Side-chain changes in a nanobody directed at a SPOR domain-containing protein

Target, a SPOR domain-containing protein from Helicobacter bizzozeronii: VPTPIPQNPAPKALSAPSIPKGFYLQVGVFSKTPNPHFLEQIKQYPHQVQEINGQKRYLIGPYANREQADAQIAPITEHIGKPVHVEIK

Starting nanobody, numbered sequentially along the chain: DVQLVESGGGSVQAGGSLRLSCAASGRTGDLFIMAWFRQAPGKEREFVVAIVRSSGGTSYADSVKGRFTISVDNAKDTVYLQMNSLKPEDTAVYYCAASERYYDDWRNYGYWGLGTQVTVSS

Predicted starting complex, target first:
């Protein structure tokens, strides 16, 4: 069961990361313009956008633990692609 | 243990058409998106088009919209690229690529064919 709390990322500015700590499932990474079909699909999930090295990484979550994230892998894979585990510490 | 094999490349006069195929084999069940990239001499490999296998959702680079059409035959694990109204600037090696997830950058795609040459003469 996904954690239902959507969080907007804080302004990126020059400060510490704004993404809440927890376990995430990374589903899309874009260097330029995100795929429009992906953008429509990701709306159905609480998610954060992490910008690292010029890439926007879309992270579904947070989940309280690895087991809760793992439970969502199969339905997410079927819908939006196979995710990669990411932990925000 | 995934193999992608392109075919259909060749030489054509400007304004002509070519149809490329990319057949996937091996452990193809996790291939979520399939894409074509191209690389002209001295240039970085660039995105051309992608299709999400399950939904048929497509994304095209602006330079090819209206001229190129991607399709998929999931029964054959094969994607096709119909290239119409070809221009000399379309000359490149065309690579089939696949991924388990959404990416727009060639560096993130994990599965690649060996490429097929397309040459468009003026």
């Amino acid at each position: 069961v996904p954690t239902p709390i959507p969080q907007n990322p804080a302004p990126k500015a020059l400060s510490a990361p704004s993404i809440p700590k927890g376990f995430y499932l990374q589903v899309g990474v874009f260097s330029k313009t995100p795929n429009p079909h992906f953008l429509e699909q990701i709306k159905q999930y609480p998610h954060q956008v992490q910008e690292i090295n010029g890439q926007k990484r879309y992270l579904i979550g947070p989940y309280a633990n690895r087991e809760q994230a793992d439970a969502q892998i199969a339905p997410i894979t079927e819908h939006i692609g196979k995710p990669v585990h990411v932990e925000i510490k | 243990d995934v193999q992608l094999v392109e075919s259909g490349g060749g030489s054509v006069q400007a304004g002509g058409s070519l149809r490329l195929s990319c057949a996937a084999s091996g452990r193809t069940g996790d291939l979520f998106i399939m894409a074509w990239f191209r690389q002209a001499p001295g240039k970085e490999r660039e995105f051309v088009v992608a299709i999400v296998r399950s939904s048929g959702g497509t994304s095209y680079a602006d330079s090819v919209k209206g001229r190129f059409t991607i399709s998929v035959d999931n029964a054959k694990d094969t994607v096709y690229l119909q290239m119409n109204s070809l221009k000399p600037e379309d000359t490149a090696v065309y690579y089939c690529a696949a991924s388990e997830r959404y990416y727009d950058d060639w560096r993130n795609y994990g599965y690649w064919g060996l490429g097929t040459q397309v040459t468009v003469s003026s």

All structures and binding changes described here are computational predictions, not experimental observations.

Trial 1. G57Y replaces a CDR2 glycine that only grazes H37, in a target helix. The change is computed to be favorable, and the variant becomes the template. Y57 lies against target N35 and H37, probably supplying surface that glycine cannot. Binder D30 also takes over from E100 in a salt bridge to target K82.

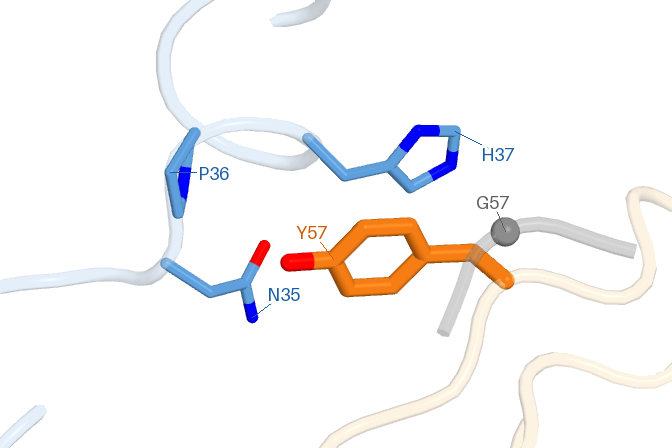
G57Y beside target N35, P36 and H37, with the old side chain gray, the new one orange and target residues blue. In every panel, a dashed line is a polar contact in that particular model; only those that persist from model to model count as bonds in the text.

Trial 2. E100Y alters a CDR3 glutamate that rests on target loop residue K82 and pairs with its backbone. Predicted affinity is much lower. Y100 keeps both contacts, so they do not explain the loss, although an acid may suit the neighboring lysine even without a steady salt bridge.

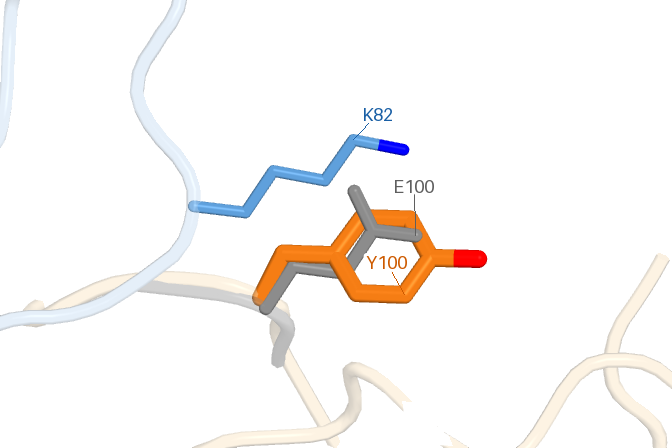
E100Y with target K82.

Trial 3. R101G removes a CDR3 side chain from a position that contacts target V84 and hydrogen-bonds to the backbone of target K82. The variant scores far below the template. G101 merely brushes K82, and the salt bridge reverts from binder D30 to E100. Lost arginine contacts and a looser loop are both plausible causes.

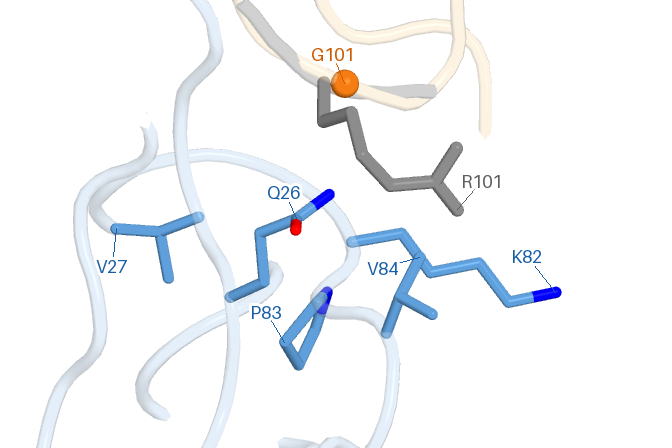
R101G with target Q26, V27, K82, P83 and V84.

Trial 4. E100D shortens the binder glutamate lying against target K82 by one methylene. This is computed to be highly unfavorable, and no reliable binding arrangement emerges. Charge alone is evidently insufficient. Taken with E100Y, the result suggests a need for glutamate's combination of reach and acidity.

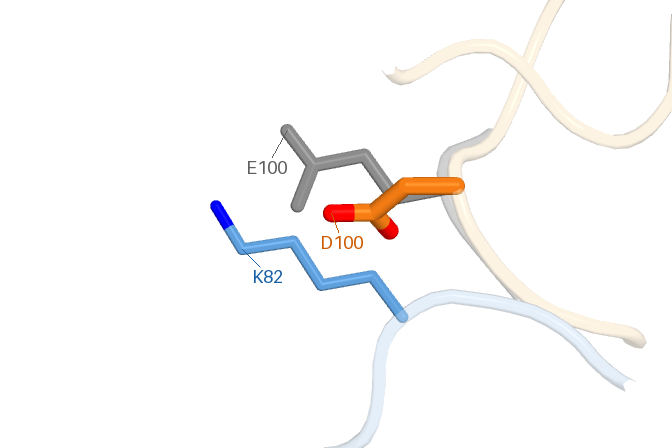
E100D with target K82.

Trial 5. F32Y+I33L changes two CDR1 residues: F32 sits on target I80 and G81, while I33 makes no lasting target contact. The pair is superior by the score and enters the template. Y32 covers the same patch, and L33 likewise has no steady partner. In CDR3, R101 gains target V27, while Y102 trades target H37 and I80 for packing and a hydrogen bond at N35. This trial cannot apportion the benefit between the two changes.

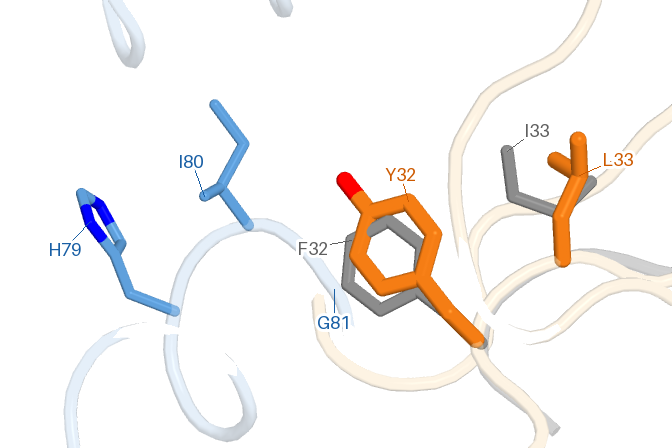
F32Y+I33L with target H79, I80 and G81.

Trial 6. Y103L replaces the CDR3 tyrosine resting on V29, in a target strand. The variant is far inferior by the score. L103 still meets V29, but the backbone hydrogen bond from binder D104 to that residue disappears. Hydrophobic contact alone appears insufficient here.

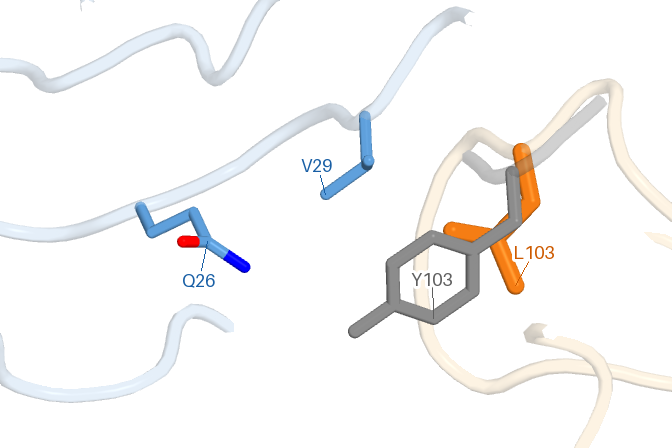
Y103L with target Q26 and V29.

Trial 7. Y103F removes only the hydroxyl from the binder ring that covers target V29. Predicted affinity is far lower. The ring stays on V29, yet two backbone hydrogen bonds are lost, from binder Y102 to target V27 and from binder D104 to target V29. The hydroxyl may help position the loop, although no target partner for it is evident.

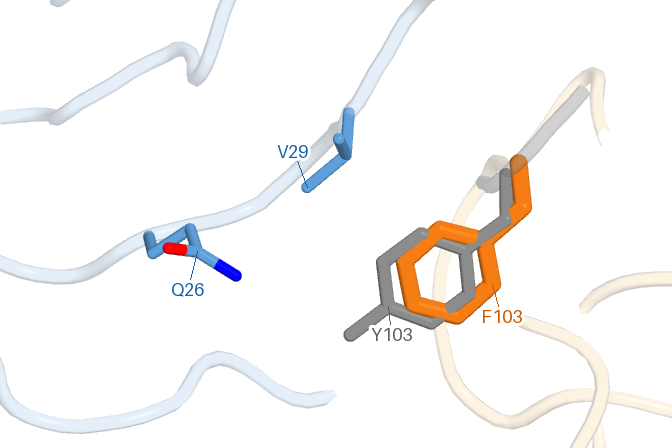
Y103F with target Q26 and V29.

Trial 8. Y57L+Y102L replaces two binder tyrosines. Y57 touches target N35 and H37; Y102 pairs with the backbone of target V27 and V29, contacts F30, N35 and F38, and hydrogen-bonds to N35. The combination scores far below the template. The model cannot place it with confidence, perhaps because leucines lack the broad rings, but neither change can be singled out.

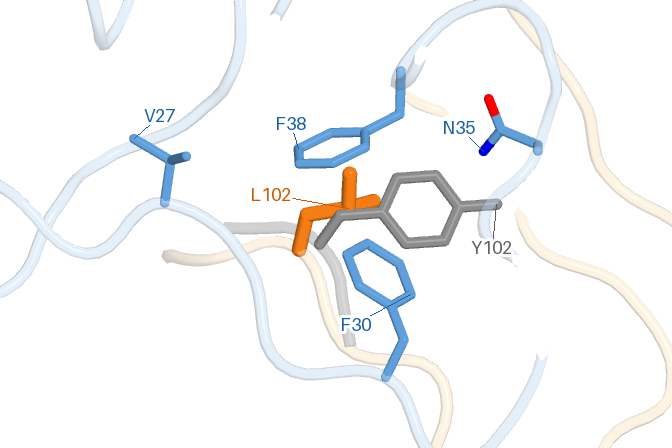
Y102L with target V27, F30, N35 and F38.

Trial 9. Y102F takes the hydroxyl from the binder tyrosine that hydrogen-bonds to target N35 and lies against target F30 and F38. The change is computed to be unfavorable. F102 preserves the packing and its own backbone pairing, but the N35 bond goes, as does the backbone bond between binder D104 and target V29. The hydroxyl seems to add to what the ring provides.

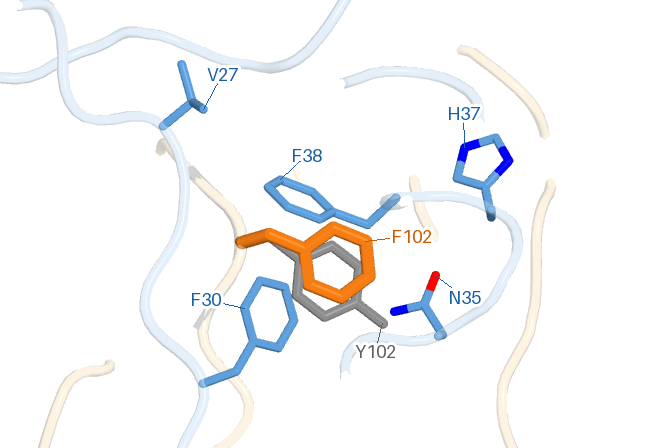
Y102F with target V27, F30, N35, H37 and F38.

Trial 10. R101G is applied to the current template, where the arginine touches target V27 as well as V84 and the K82 backbone. Predicted affinity is much lower. No dependable bound arrangement is found, consistent with R101 anchoring CDR3 across these target segments.

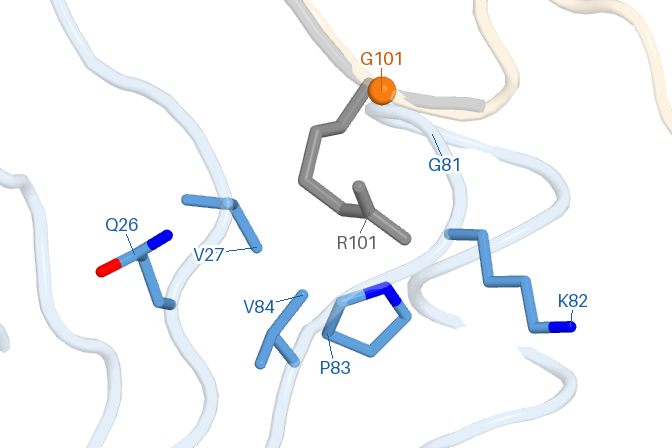
R101G with target Q26, V27, G81, K82, P83 and V84.

Trial 11. Y102I+D105N alters the CDR3 tyrosine that engages target V27, V29, F30, N35 and F38, together with an aspartate hydrogen-bonded to target S31. The pair is computed to be strongly unfavorable, and its placement on the target is uncertain. Loss of the ring, loss of the charge, or both could be responsible.

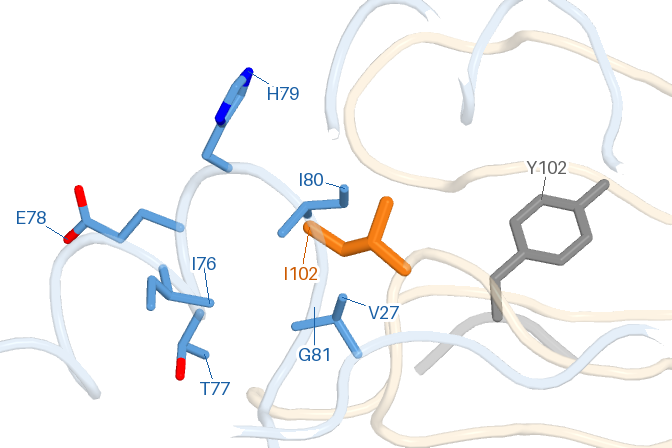
Y102I, with the variant laid onto the earlier design's pose, and target V27, I76, T77, E78, H79, I80 and G81.

Trial 12. S99A removes a hydroxyl from a CDR3 residue with no consistent target contact. The variant scores above the template and replaces it. A99 has no steady partner either, and binder Y102 loses its packing on target N35 and F38. The contacts do not explain the gain; an effect on loop conformation is possible.

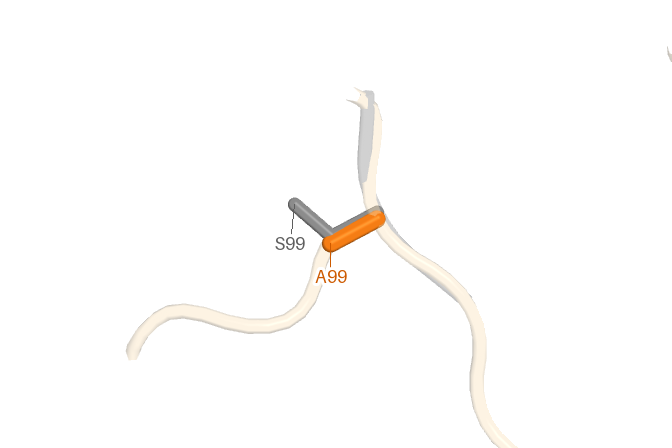
S99A, with no target residue near enough to be drawn.

Trial 13. R101G is tested with A99 in place, the arginine still spanning target V27, V84 and the K82 backbone. The result is far inferior by the score. Again the complex cannot be modelled reliably, suggesting that A99 does not relieve the dependence on R101.

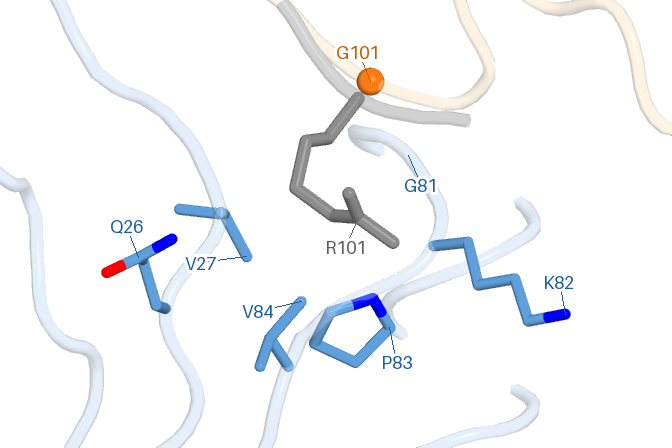
R101G with target Q26, V27, G81, K82, P83 and V84.

Trial 14. Y32F reverts the CDR1 tyrosine, which now hydrogen-bonds to target helix residue Q41 besides covering I80 and G81. Predicted affinity is lower. F32 retains the packing but cannot make the Q41 bond. Binder S55 loses its hydrogen bond to target H37, and binder Y102 switches its own from target N35 to H37. With L33 unchanged, this comparison supports a contribution from the Y32 hydroxyl itself.

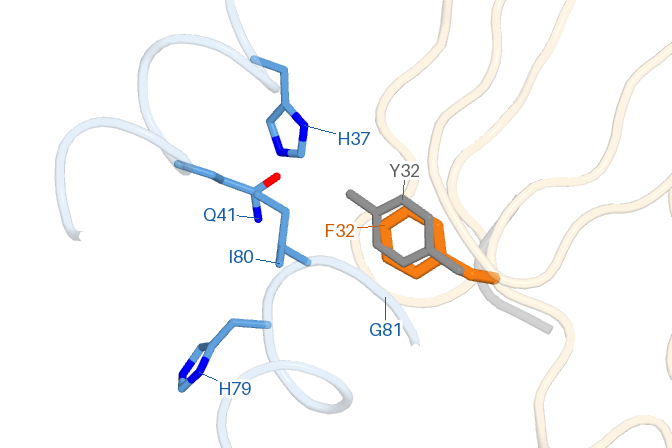
Y32F with target H37, Q41, H79, I80 and G81.

Trial 15. Y102F is applied where the binder tyrosine pairs with the backbone of target V27 and V29, rests on F30 and hydrogen-bonds to N35. The variant scores below the template. F102 keeps the backbone pairing and F30 contact but only packs against N35. As in trial 9, the missing hydrogen bond is the likely cost.

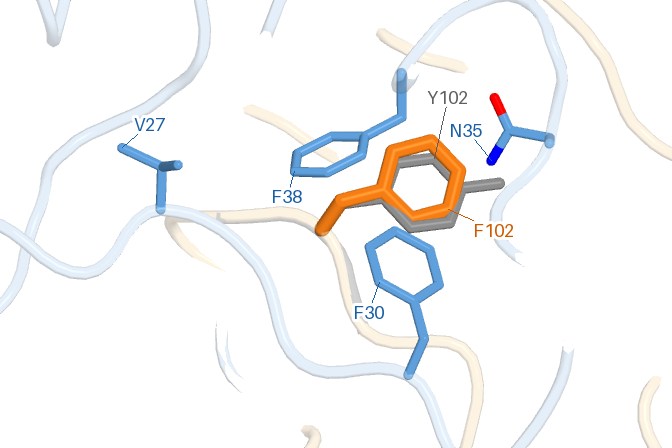
Y102F with target V27, F30, N35 and F38.

Trial 16. Y103I substitutes a β-branched side chain for the binder tyrosine on target V29. The change is computed to be very unfavorable. I103 hardly reaches V29, and binder N108 loses a hydrogen bond to target Q55. Together with leucine and phenylalanine, this suggests that the position needs the whole tyrosine side chain.

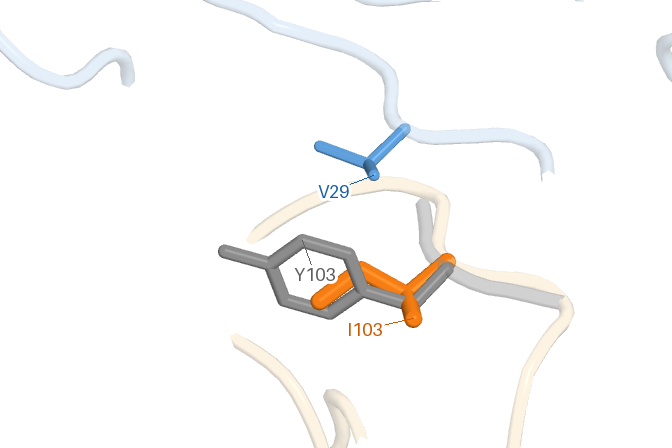
Y103I with target V29.

Trial 17. D104P replaces a CDR3 aspartate that contacts target F30 and S31 and hydrogen-bonds to the backbone of S31 and K32. Predicted affinity is far lower, and no convincing pose is obtained. Proline lacks both the carboxylate and a backbone NH, and it may also bend the loop away from the target.

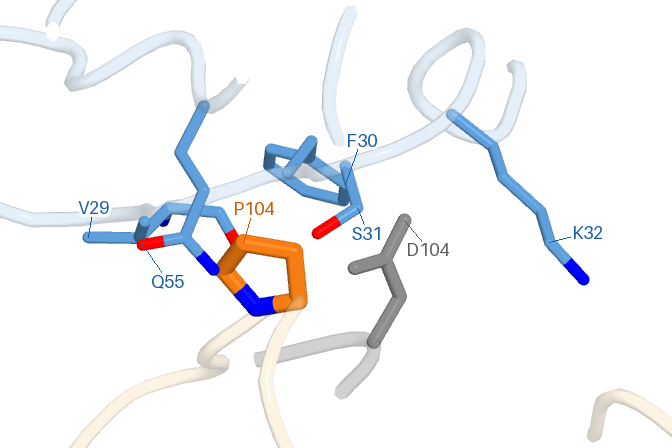
D104P, with the variant laid onto the earlier design's pose, and target V29, F30, S31, K32 and Q55.

Trial 18. Y32F+R101G alters the binder tyrosine at target Q41, I80 and G81 and the binder arginine at target V27, K82 and V84. The pair scores far below the template. F32 loses the Q41 bond, and G101 only skims G81 and K82. Binder D30 cedes K82 to E100, and binder Y102 loses its backbone bond to target V27. Each change is unfavorable alone in the model, and the single variants suggest that R101G accounts for more of the loss.

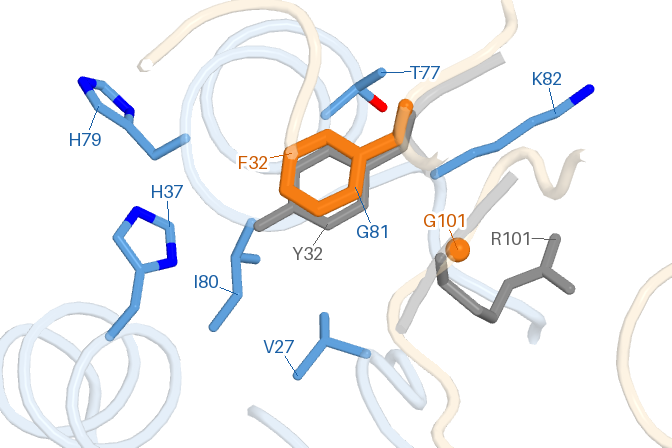
Y32F+R101G with target V27, H37, T77, H79, I80, G81 and K82.

The best design is the template from trial 12, carrying F32Y+I33L+G57Y+S99A. Its predicted affinity is much higher than that of the starting nanobody, and its interface is modelled with confidence.

Final sequence: DVQLVESGGGSVQAGGSLRLSCAASGRTGDLYLMAWFRQAPGKEREFVVAIVRSSGYTSYADSVKGRFTISVDNAKDTVYLQMNSLKPEDTAVYYCAAAERYYDDWRNYGYWGLGTQVTVSS

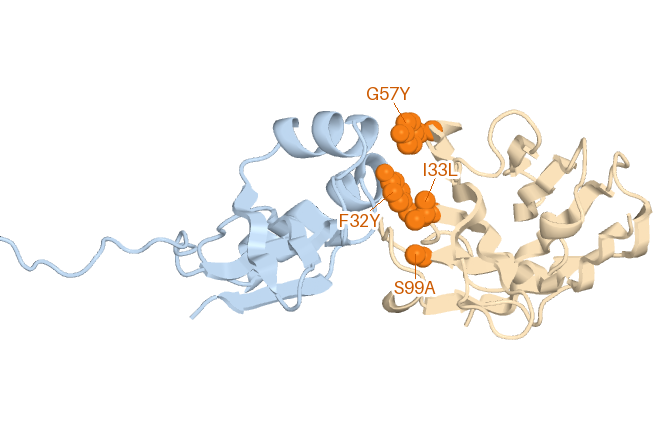
The whole final complex, with the target pale blue, the binder pale orange and side chains that differ from the start as orange spheres.

The predictions favor a binder whose CDR3 runs along target residues V27 to K32 while also holding K82 and V84. They favor glutamate at binder position 100, beside K82, and arginine at 101, reaching V27, V84 and the K82 backbone. Tyrosine is preferred at 102, for backbone pairing, packing on target F30 and a hydrogen bond to N35, and at 103, over target V29. Binder D104 and D105 supply hydrogen bonds around target S31, although D105 is never varied alone.

Around this core, the model favors binder Y32 against target Q41, I80 and G81, binder Y57 against target N35 and H37, and alanine over serine at binder position 99. L33 is carried along without separate evidence of benefit. The computed results argue against tyrosine or aspartate at 100, glycine at 101, aliphatic residues at 103 and proline at 104. They also disfavor phenylalanine at 32, 102 and 103, where the tyrosine hydroxyl appears to matter even though the ring's packing survives without it.